Substitutions in a nanobody directed at a MarR family regulator

The target is a bacterial transcriptional regulator of the MarR family. Its site is a largely helical surface with an intervening loop, offering nonpolar side chains, exposed backbone and several polar groups.

Target sequence: MSYSLEQRRVYLDMIDQVGQRWLHLFRGDPEMYSAAYWDLLTSLWRAGQPMRKTDALAAMHGIRSAHTAGKYVDAAISRGLILEEDNPRDARSKVLRLAPQTQERLDAFFEEAVGDLVDAARRVEAHQD

The binder is a 124-residue nanobody with this starting sequence: QVQLQESGGGLVQAGGSLRLSCAASEHTGRLIAAGWFRQAPGKEREFVAAIIVVIGDTYYADSVKGRFTISRDNAKRTQYLQMSSLKPEDTAVYYCAAVYSFFGFDLKGNYDYWGQGTQVTVSS

The predicted pose of the binder on its target:
Amino acid sequence: MSYSLEQRRVYLDMIDQVGQRWLHLFRGDPEMYSAAYWDLLTSLWRAGQPMRKTDALAAMHGIRSAHTAGKYVDAAISRGLILEEDNPRDARSKVLRLAPQTQERLDAFFEEAVGDLVDAARRVEAHQD
Amino acid sequence: QVQLQESGGGLVQAGGSLRLSCAASEHTGRLIAAGWFRQAPGKEREFVAAIIVVIGDTYYADSVKGRFTISRDNAKRTQYLQMSSLKPEDTAVYYCAAVYSFFGFDLKGNYDYWGQGTQVTVSS
């Protein structure tokens, strides 16, 4: 099955709307407009449970050094966005999790983004064939 | 494949004003954010101002808040930096920059496209 130019435009409009929701999420805090924070926060959200700190550092794909990735994690902790805890399975390591308020904000963001996807799918189907 | 060209730089007395312009060539993508950066001799490039075009919000470095204003004329594909109450420490090469990606851009860091820069010199 192929999709028309109009159906592809519907898809791009949906992507733009999700992008705008992300930009609105961090209004007033320009440091948060960084690829590192997208990678860090969405990886923690996707995990749904505490993540080993080393895995969270590696999730920031555009950051080449653990030292630099660590600066982003430290800033997120100091801002109250994420929490660092002792790893209950290995006391020599740390785990990270989203702070409760951050969890709630990202839950709402993804709920709305899924809504945008569903609306776009209905519009694409309305133009099918 | 956007070309950015700054203009409006020059020599100005302390306390004076200057308006920088940055014209962009046509681009098929949606401009997400536009920024201004500066670099003084022997120093690293630093963030000055940005506008998130799609939502209209503006952000400024602490050192320029209240003195500089970023704006955009969408019809002309041109962004501006109005600089007032200029100080000798504002002396630098000023660069405009643009990003066409919603995700993964760094507002205070690397942008997709950069101009060649325009010199601003503020004399005491």
């Amino acid at each position: 099955m192929s999709y028309s130019l109009e159906q592809r435009r519907v898809y791009l409009d949906m992507i733009d709307q999700v992008g705008q929701r992300w930009l609105h999420l961090f209004r007033g805090d320009p440091e948060m407009y960084s690829a590192a924070y997208w990678d860090l926060l969405t990886s923690l959200w996707r995990a749904g449970q505490p993540m080993r700190k080393t895995d969270a550092l590696a999730a920031m794909h555009g950051i080449r050094s653990a030292h630099t990735a660590g600066k982003y994690v430290d800033a997120a902790i100091s801002r109250g966005l994420i929490l660092e805890e002792d790893n209950p399975r290995d006391a020599r390591s740390k785990v990270l999790r989203l702070a409760p308020q951050t969890q709630e904000r990202l839950d709402a963001f993804f709920e709305e983004a899924v809504g945008d996807l569903v609306d776009a799918a209905r519009r694409v189907e309305a133009h099918q064939d | 494949q956007v070309q950015l060209q700054e203009s409006g730089g020059g020599l100005v007395q302390a306390g004076g004003s200057l308006r920088l312009s940055c014209a962009a060539s046509e681009h098929t993508g949606r401009l997400i954010a536009a920024g201004w950066f500066r670099q003084a001799p022997g120093k690293e490039r630093e963030f000055v101002a940005a506008i998130i075009v799609v939502i209209g919000d503006t952000y400024y470095a602490d050192s320029v808040k209240g003195r500089f204003t970023i704006s955009r004329d969408n019809a002309k594909r041109t962004q501006y930096l109005q600089m007032s109450s200029l100080k000798p420490e504002d002396t630098a090469v000023y660069y405009c920059a643009a990003v066409y990606s919603f995700f993964g851009f760094d507002l205070k860091g690397n942008y997709d496209y950069w101009g060649q820069g325009t010199q601003v010199t503020v004399s005491s």

Numbering runs sequentially along each chain and follows no antibody scheme. At the outset, the binder's CDR2 and CDR3 loops meet around target Leu23 and Tyr33. All structures and binding outcomes here are computed, not measured. Substitutions always refer to the binder.

1. The first round applies p.Ile32Val/p.Ile55Leu/p.Tyr59Val/p.Lys108Tyr. In CDR1, Ile32 grazes target Leu23. In CDR2, Ile55 rests on target Leu23 and His24, while Tyr59 lies against target Gly28, Pro30 and Tyr33 and hydrogen-bonds to the Gly28 backbone. In CDR3, Lys108 meets target Pro30. For this binder, the combination is predicted to help binding, and it is carried forward. Leu55 keeps the isoleucine's partners and adds target Arg27 and Tyr33, Val59 retains only target Pro30, and Tyr108 brushes target Pro30 and Glu31. Elsewhere, binder Asp57 gains a hydrogen bond to target Tyr33, Phe102 trades target Asp16 and Gln20 for Trp22 and Ala35, and binder Asp106 loses its hydrogen bond to target Ser34. Better nonpolar packing may be responsible, but no single substitution can be credited.

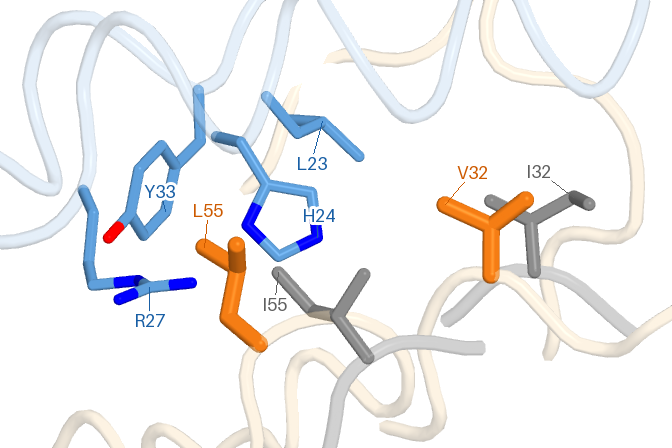
Substitutions p.Ile55Leu/p.Ile32Val with target Leu23, His24, Arg27 and Tyr33, showing old side chains in gray, new ones in orange and target residues in blue. Throughout, dashed lines are the polar contacts of just the one model drawn; the text counts only contacts that most of the models share.

2. The substitution p.Ile52Val shortens a CDR2 side chain that lies against target Tyr33. Set against the best design so far, the variant has superior predicted binding and is kept. Val52 still meets target Tyr33, and binder Val54 gains a backbone hydrogen bond with target His24. The smaller side chain may let the loop settle closer.

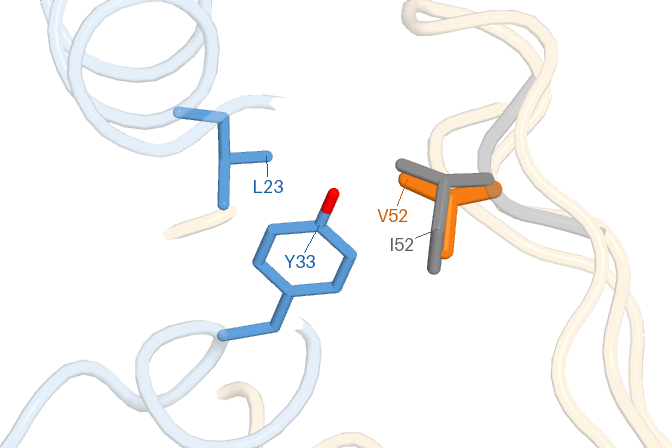
Substitution p.Ile52Val with target Leu23 and Tyr33.

3. In CDR3, p.Phe105Asn replaces a residue that contacts target Tyr33 and shares a backbone hydrogen bond with target Ala35. The predicted result is a far worse binder, which is discarded. No reliable bound arrangement emerges. A small polar amide probably cannot replace the ring's nonpolar contact.

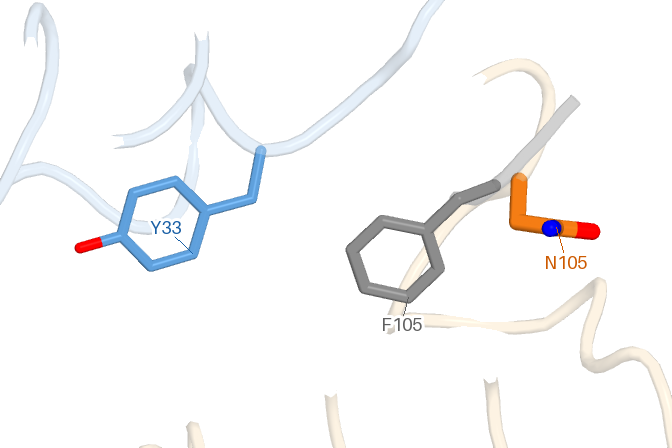
Substitution p.Phe105Asn, overlaid on the earlier pose, with target Tyr33.

4. The substitution p.Val59Tyr restores the starting residue where valine touches target Pro30. Grafting it onto the best design so far greatly loosens the modelled grip, so valine stays. The variant cannot be placed with confidence. Since tyrosine fits in the starting design, its bulk may conflict specifically with the altered interface.

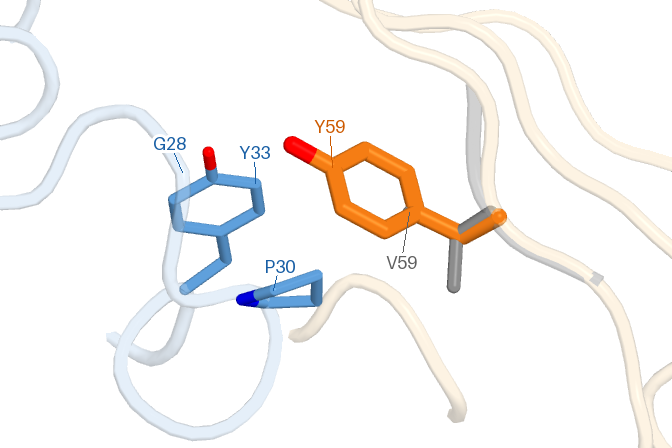
Substitution p.Val59Tyr, overlaid on the earlier pose, with target Gly28, Pro30 and Tyr33.

5. Next, p.Val52Ser puts a hydroxyl where valine meets target Tyr33. The substitution sharply reduces predicted affinity and is dropped. The bound geometry is uncertain, but serine plausibly lacks the nonpolar surface that both valine and isoleucine offer the ring.

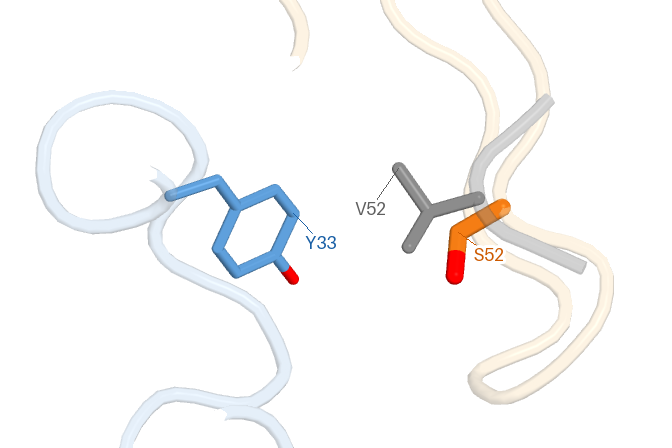
Substitution p.Val52Ser, overlaid on the earlier pose, with target Tyr33.

6. This round combines p.Leu55Met/p.Phe102Tyr/p.Asp106Ser/p.Leu107Ala. Leu55 spans target Leu23, His24, Arg27 and Tyr33, and Phe102 sits among target Gly19, Trp22, Leu23, Ser34, Ala35 and Trp38. Binder Asp106 grazes target Tyr33 and Ser34, while Leu107 contacts target Pro30 and Tyr33, bonding backbone to backbone with the latter. Following these changes, the complex shows severely impaired predicted binding, and none is kept. With no dependable structure, the loss cannot be assigned to one position.

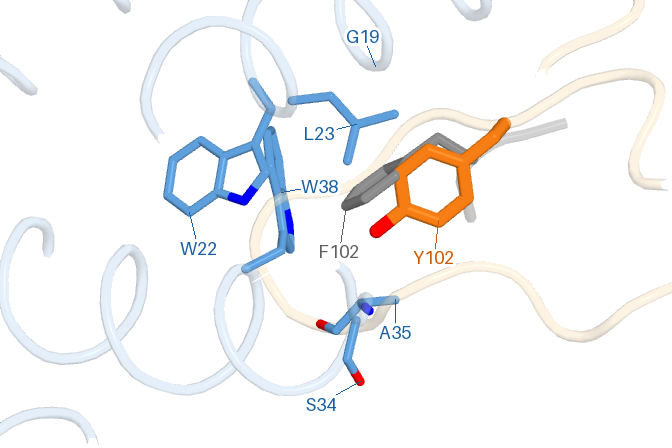
Substitution p.Phe102Tyr, overlaid on the earlier pose, with target Gly19, Trp22, Leu23 and Trp38.

7. The set p.Val32Ile/p.Leu55Glu/p.Phe102Tyr/p.Gly104Tyr alters the broadly engaged Leu55 and Phe102, along with Val32 and Gly104, which skim target Leu23 and Ala35 respectively. For this binder, the set is predicted to hinder binding greatly and is rejected. Glu55 hydrogen-bonds to target His24 but gives up Arg27 and Tyr33. Tyr102 moves toward target Asp16 and Gln20, away from both tryptophans, and binder Val54 loses its hold on target Gln20 and His24. Lost packing may outweigh the new hydrogen bond, although the substitutions are not separated.

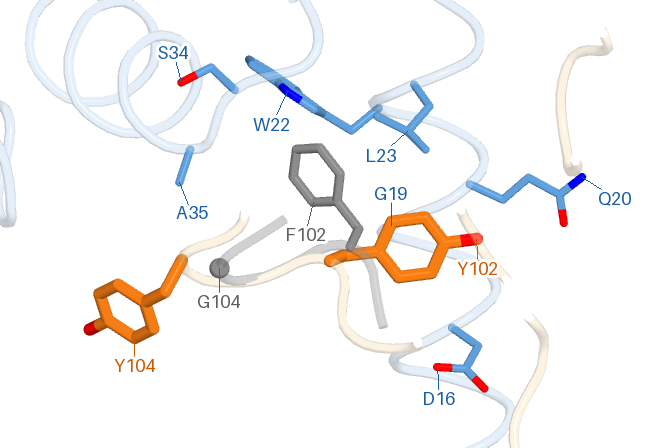
Substitutions p.Phe102Tyr/p.Gly104Tyr with target Asp16, Gln20, Trp22, Leu23 and Ala35.

8. With p.Leu55Phe/p.Phe102Ala/p.Phe103His/p.Leu107Phe, both leucines touching target Tyr33 become aromatic. Binder Phe102 loses its ring beside target Trp22, and Phe103, which contacts target Ile15 and Trp38, becomes more polar. Compared with the best design so far, the variant has far inferior predicted binding and is set aside. Its position on the target is unresolved, leaving both crowding and lost nonpolar contact as possible causes.

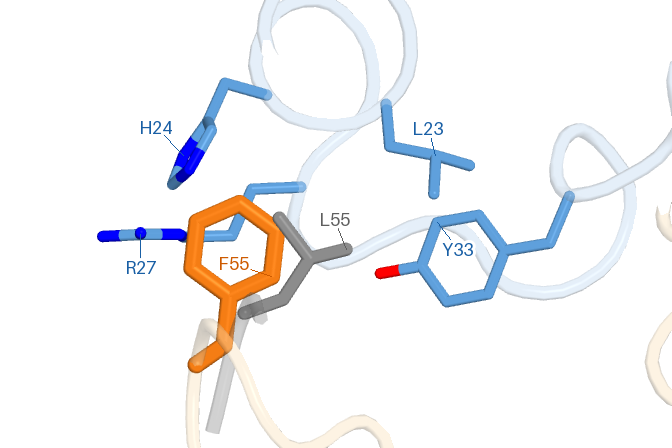
Substitution p.Leu55Phe, overlaid on the earlier pose, with target Leu23, His24, Arg27 and Tyr33.

9. The substitution p.Tyr100Asn changes a CDR3 residue that only brushes target Asp16. The prediction is a much worse binder, so tyrosine stays. No convincing complex forms, and the old contact is too slight to explain why. The ring may support the shape of CDR3.

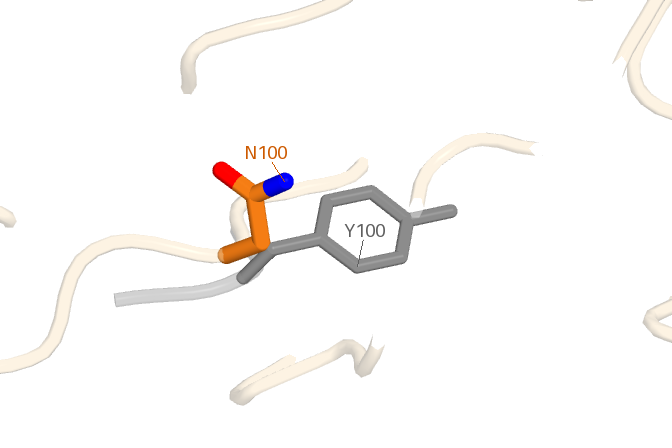
Substitution p.Tyr100Asn, with no target residue near enough to draw.

10. In p.Val52Leu/p.Leu55Tyr/p.Phe102Leu/p.Leu107Met, three residues touching target Tyr33 change together with the phenylalanine beside target Trp22 and Trp38. Grafting them onto the best design so far is expected to loosen its grip greatly, and they are not retained. The new contacts are uncertain. Because the replacements remain largely hydrophobic, the result suggests that shape matters too.

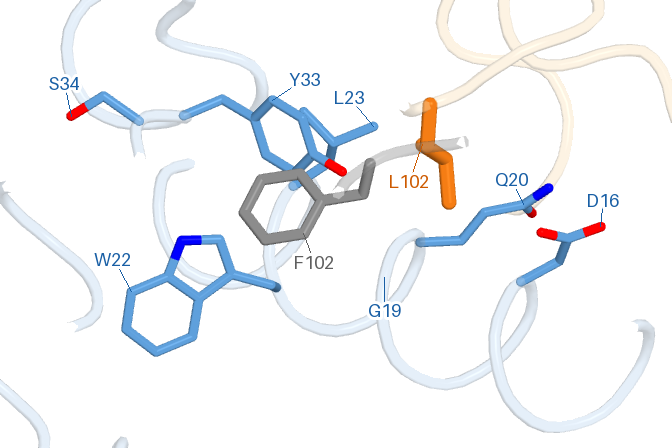
Substitution p.Phe102Leu with target Gly19, Trp22, Leu23 and Tyr33.

11. The substitution p.Gly104Gln adds a side chain where CDR3 lightly touches target Ala35. It is about neutral with respect to predicted affinity, and glycine remains. Gln104 finds no lasting partner and may face solvent. The backbone hydrogen bond between binder Val54 and target His24 disappears without evident cost.

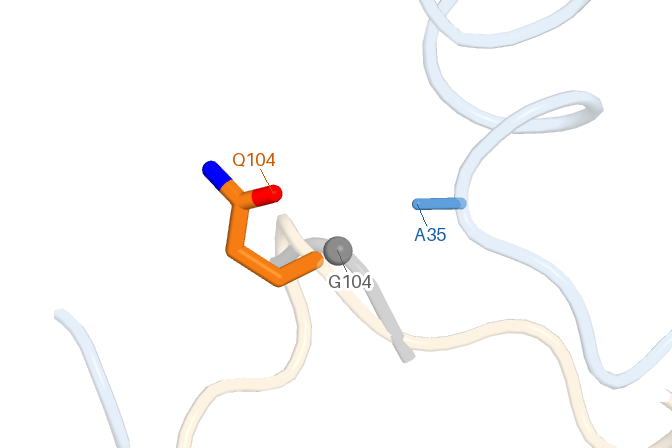
Substitution p.Gly104Gln with target Ala35.

12. Next, p.Asp106Leu removes a charge that makes only glancing contact with target Tyr33 and Ser34. Following the change, the complex shows heavily impaired binding in the model, so aspartate is retained. No trustworthy placement is found. A small polar group may suit this stretch of target loop, or help organize CDR3, in a way that leucine cannot.

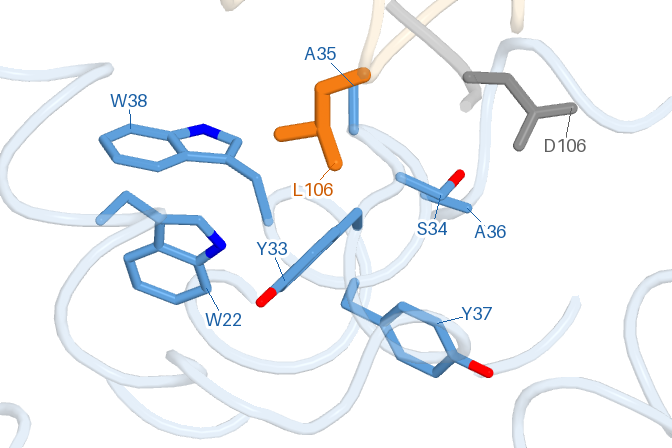
Substitution p.Asp106Leu, overlaid on the earlier pose, with target Trp22 and Tyr33 through Trp38.

13. The substitution p.Leu55Trp enlarges the residue lying among target Leu23, His24, Arg27 and Tyr33. For this binder, it strongly hinders predicted binding and is discarded. The complex is poorly defined, but the rigid indole is probably too large for the space leucine occupies.

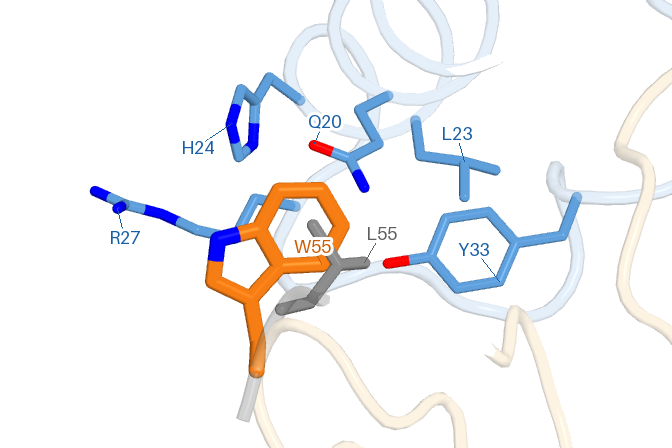
Substitution p.Leu55Trp with target Gln20, Leu23, His24, Arg27 and Tyr33.

14. In CDR3, p.Asn110Gly removes a side chain with no persistent target contact. Set against the best design so far, the variant shows superior computed binding and is carried forward. Gly110 likewise has no steady partner, but binder Phe105 now reaches target Leu23, and Asp106 hydrogen-bonds to target Ser34. Glycine's backbone freedom may let the loop seat more favorably.

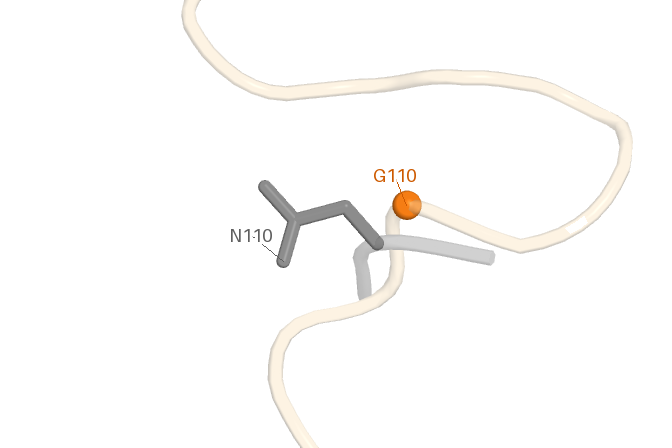
Substitution p.Asn110Gly, with no target residue near enough to draw.

15. This round applies p.Leu55Ile/p.Phe105Thr/p.Asp106Thr/p.Leu107Tyr. Binder Leu55, Phe105 and Leu107 all contact target Tyr33, and Asp106 bonds to target Ser34. The variant is predicted to be a far worse binder and is dropped. It has no well-defined binding mode. Disturbed packing around target Tyr33 is a plausible cause, though no one change is isolated.

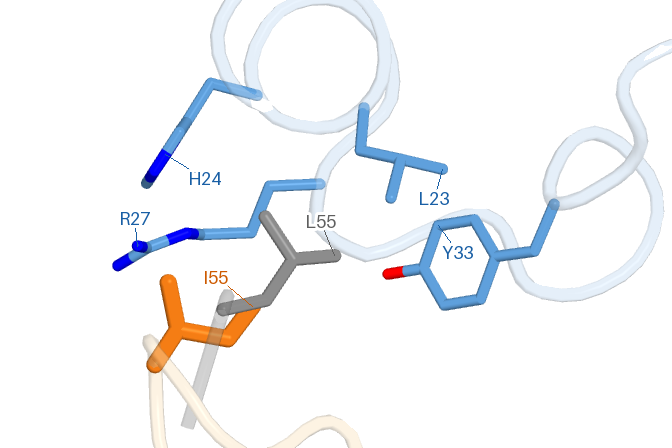
Substitution p.Leu55Ile, overlaid on the earlier pose, with target Leu23, His24, Arg27 and Tyr33.

16. Taken alone, p.Leu107Tyr replaces the leucine that rests on target Pro30 and Tyr33 and pairs with the Tyr33 backbone. Grafting it onto the best design so far greatly weakens the predicted grip, so leucine stays. Although the new geometry is unreliable, the longer ring may crowd the target loop and disrupt that pairing.

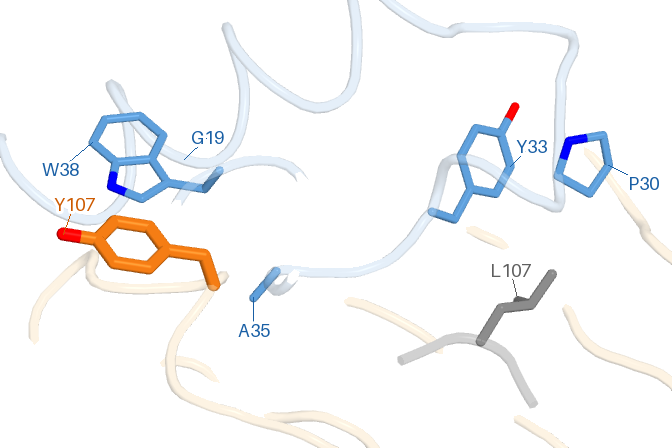
Substitution p.Leu107Tyr, overlaid on the earlier pose, with target Pro30, Tyr33, Ala35 and Trp38.

17. The substitution p.Gly104Leu places a hydrophobic side chain where glycine skims target Ala35. It leaves predicted affinity about the same and is not adopted. Like glutamine, leucine makes no consistent target contact here, suggesting that the position points away from the interface.

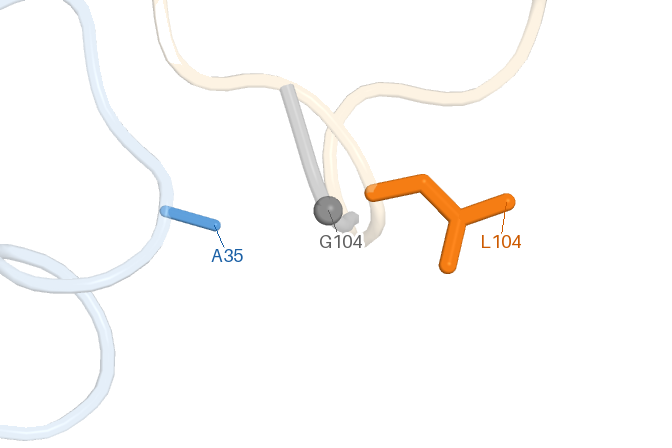
Substitution p.Gly104Leu with target Ala35.

The best design overall comes from round 14 and carries p.Ile32Val/p.Ile52Val/p.Ile55Leu/p.Tyr59Val/p.Lys108Tyr/p.Asn110Gly. Its predicted binding is far better than that of the starting design, and its interface is modelled with moderate confidence.

Final sequence: QVQLQESGGGLVQAGGSLRLSCAASEHTGRLVAAGWFRQAPGKEREFVAAIVVVLGDTVYADSVKGRFTISRDNAKRTQYLQMSSLKPEDTAVYYCAAVYSFFGFDLYGGYDYWGQGTQVTVSS

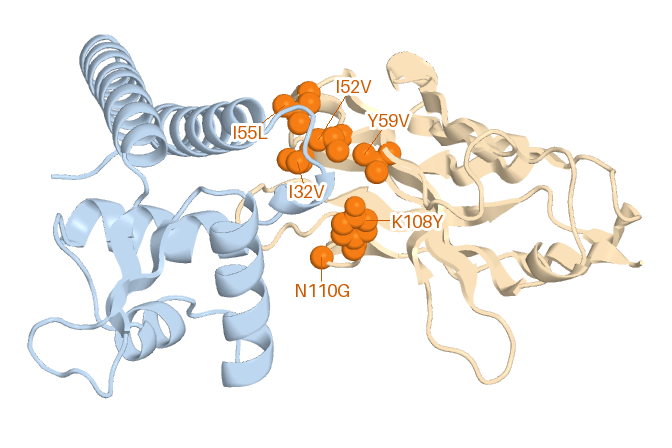
The final complex, with the target in pale blue, the binder in pale orange and side chains that differ from the start as orange spheres.

The predictions favor a binder that surrounds target Leu23 and Tyr33 with closely sized nonpolar side chains: valine at 52, leucine at 55 and 107, and phenylalanine at 105. Binder Phe102 and Phe103 extend this surface toward target Trp22, Trp38 and Ile15, although neither is tested alone. Hydrogen bonds complete the interface, linking binder Asp57 to target Tyr33, binder Asp106 to target Ser34, and the CDR3 backbone to target Tyr33 and Ala35.

Away from the main contacts, the predictions favor tyrosine at binder position 100 and glycine at 110, while 104 accepts glutamine or leucine without gain. They argue against small polar residues at 52 and 105, leucine at 106, and large aromatic rings at 55, 107 and, in this setting, 59.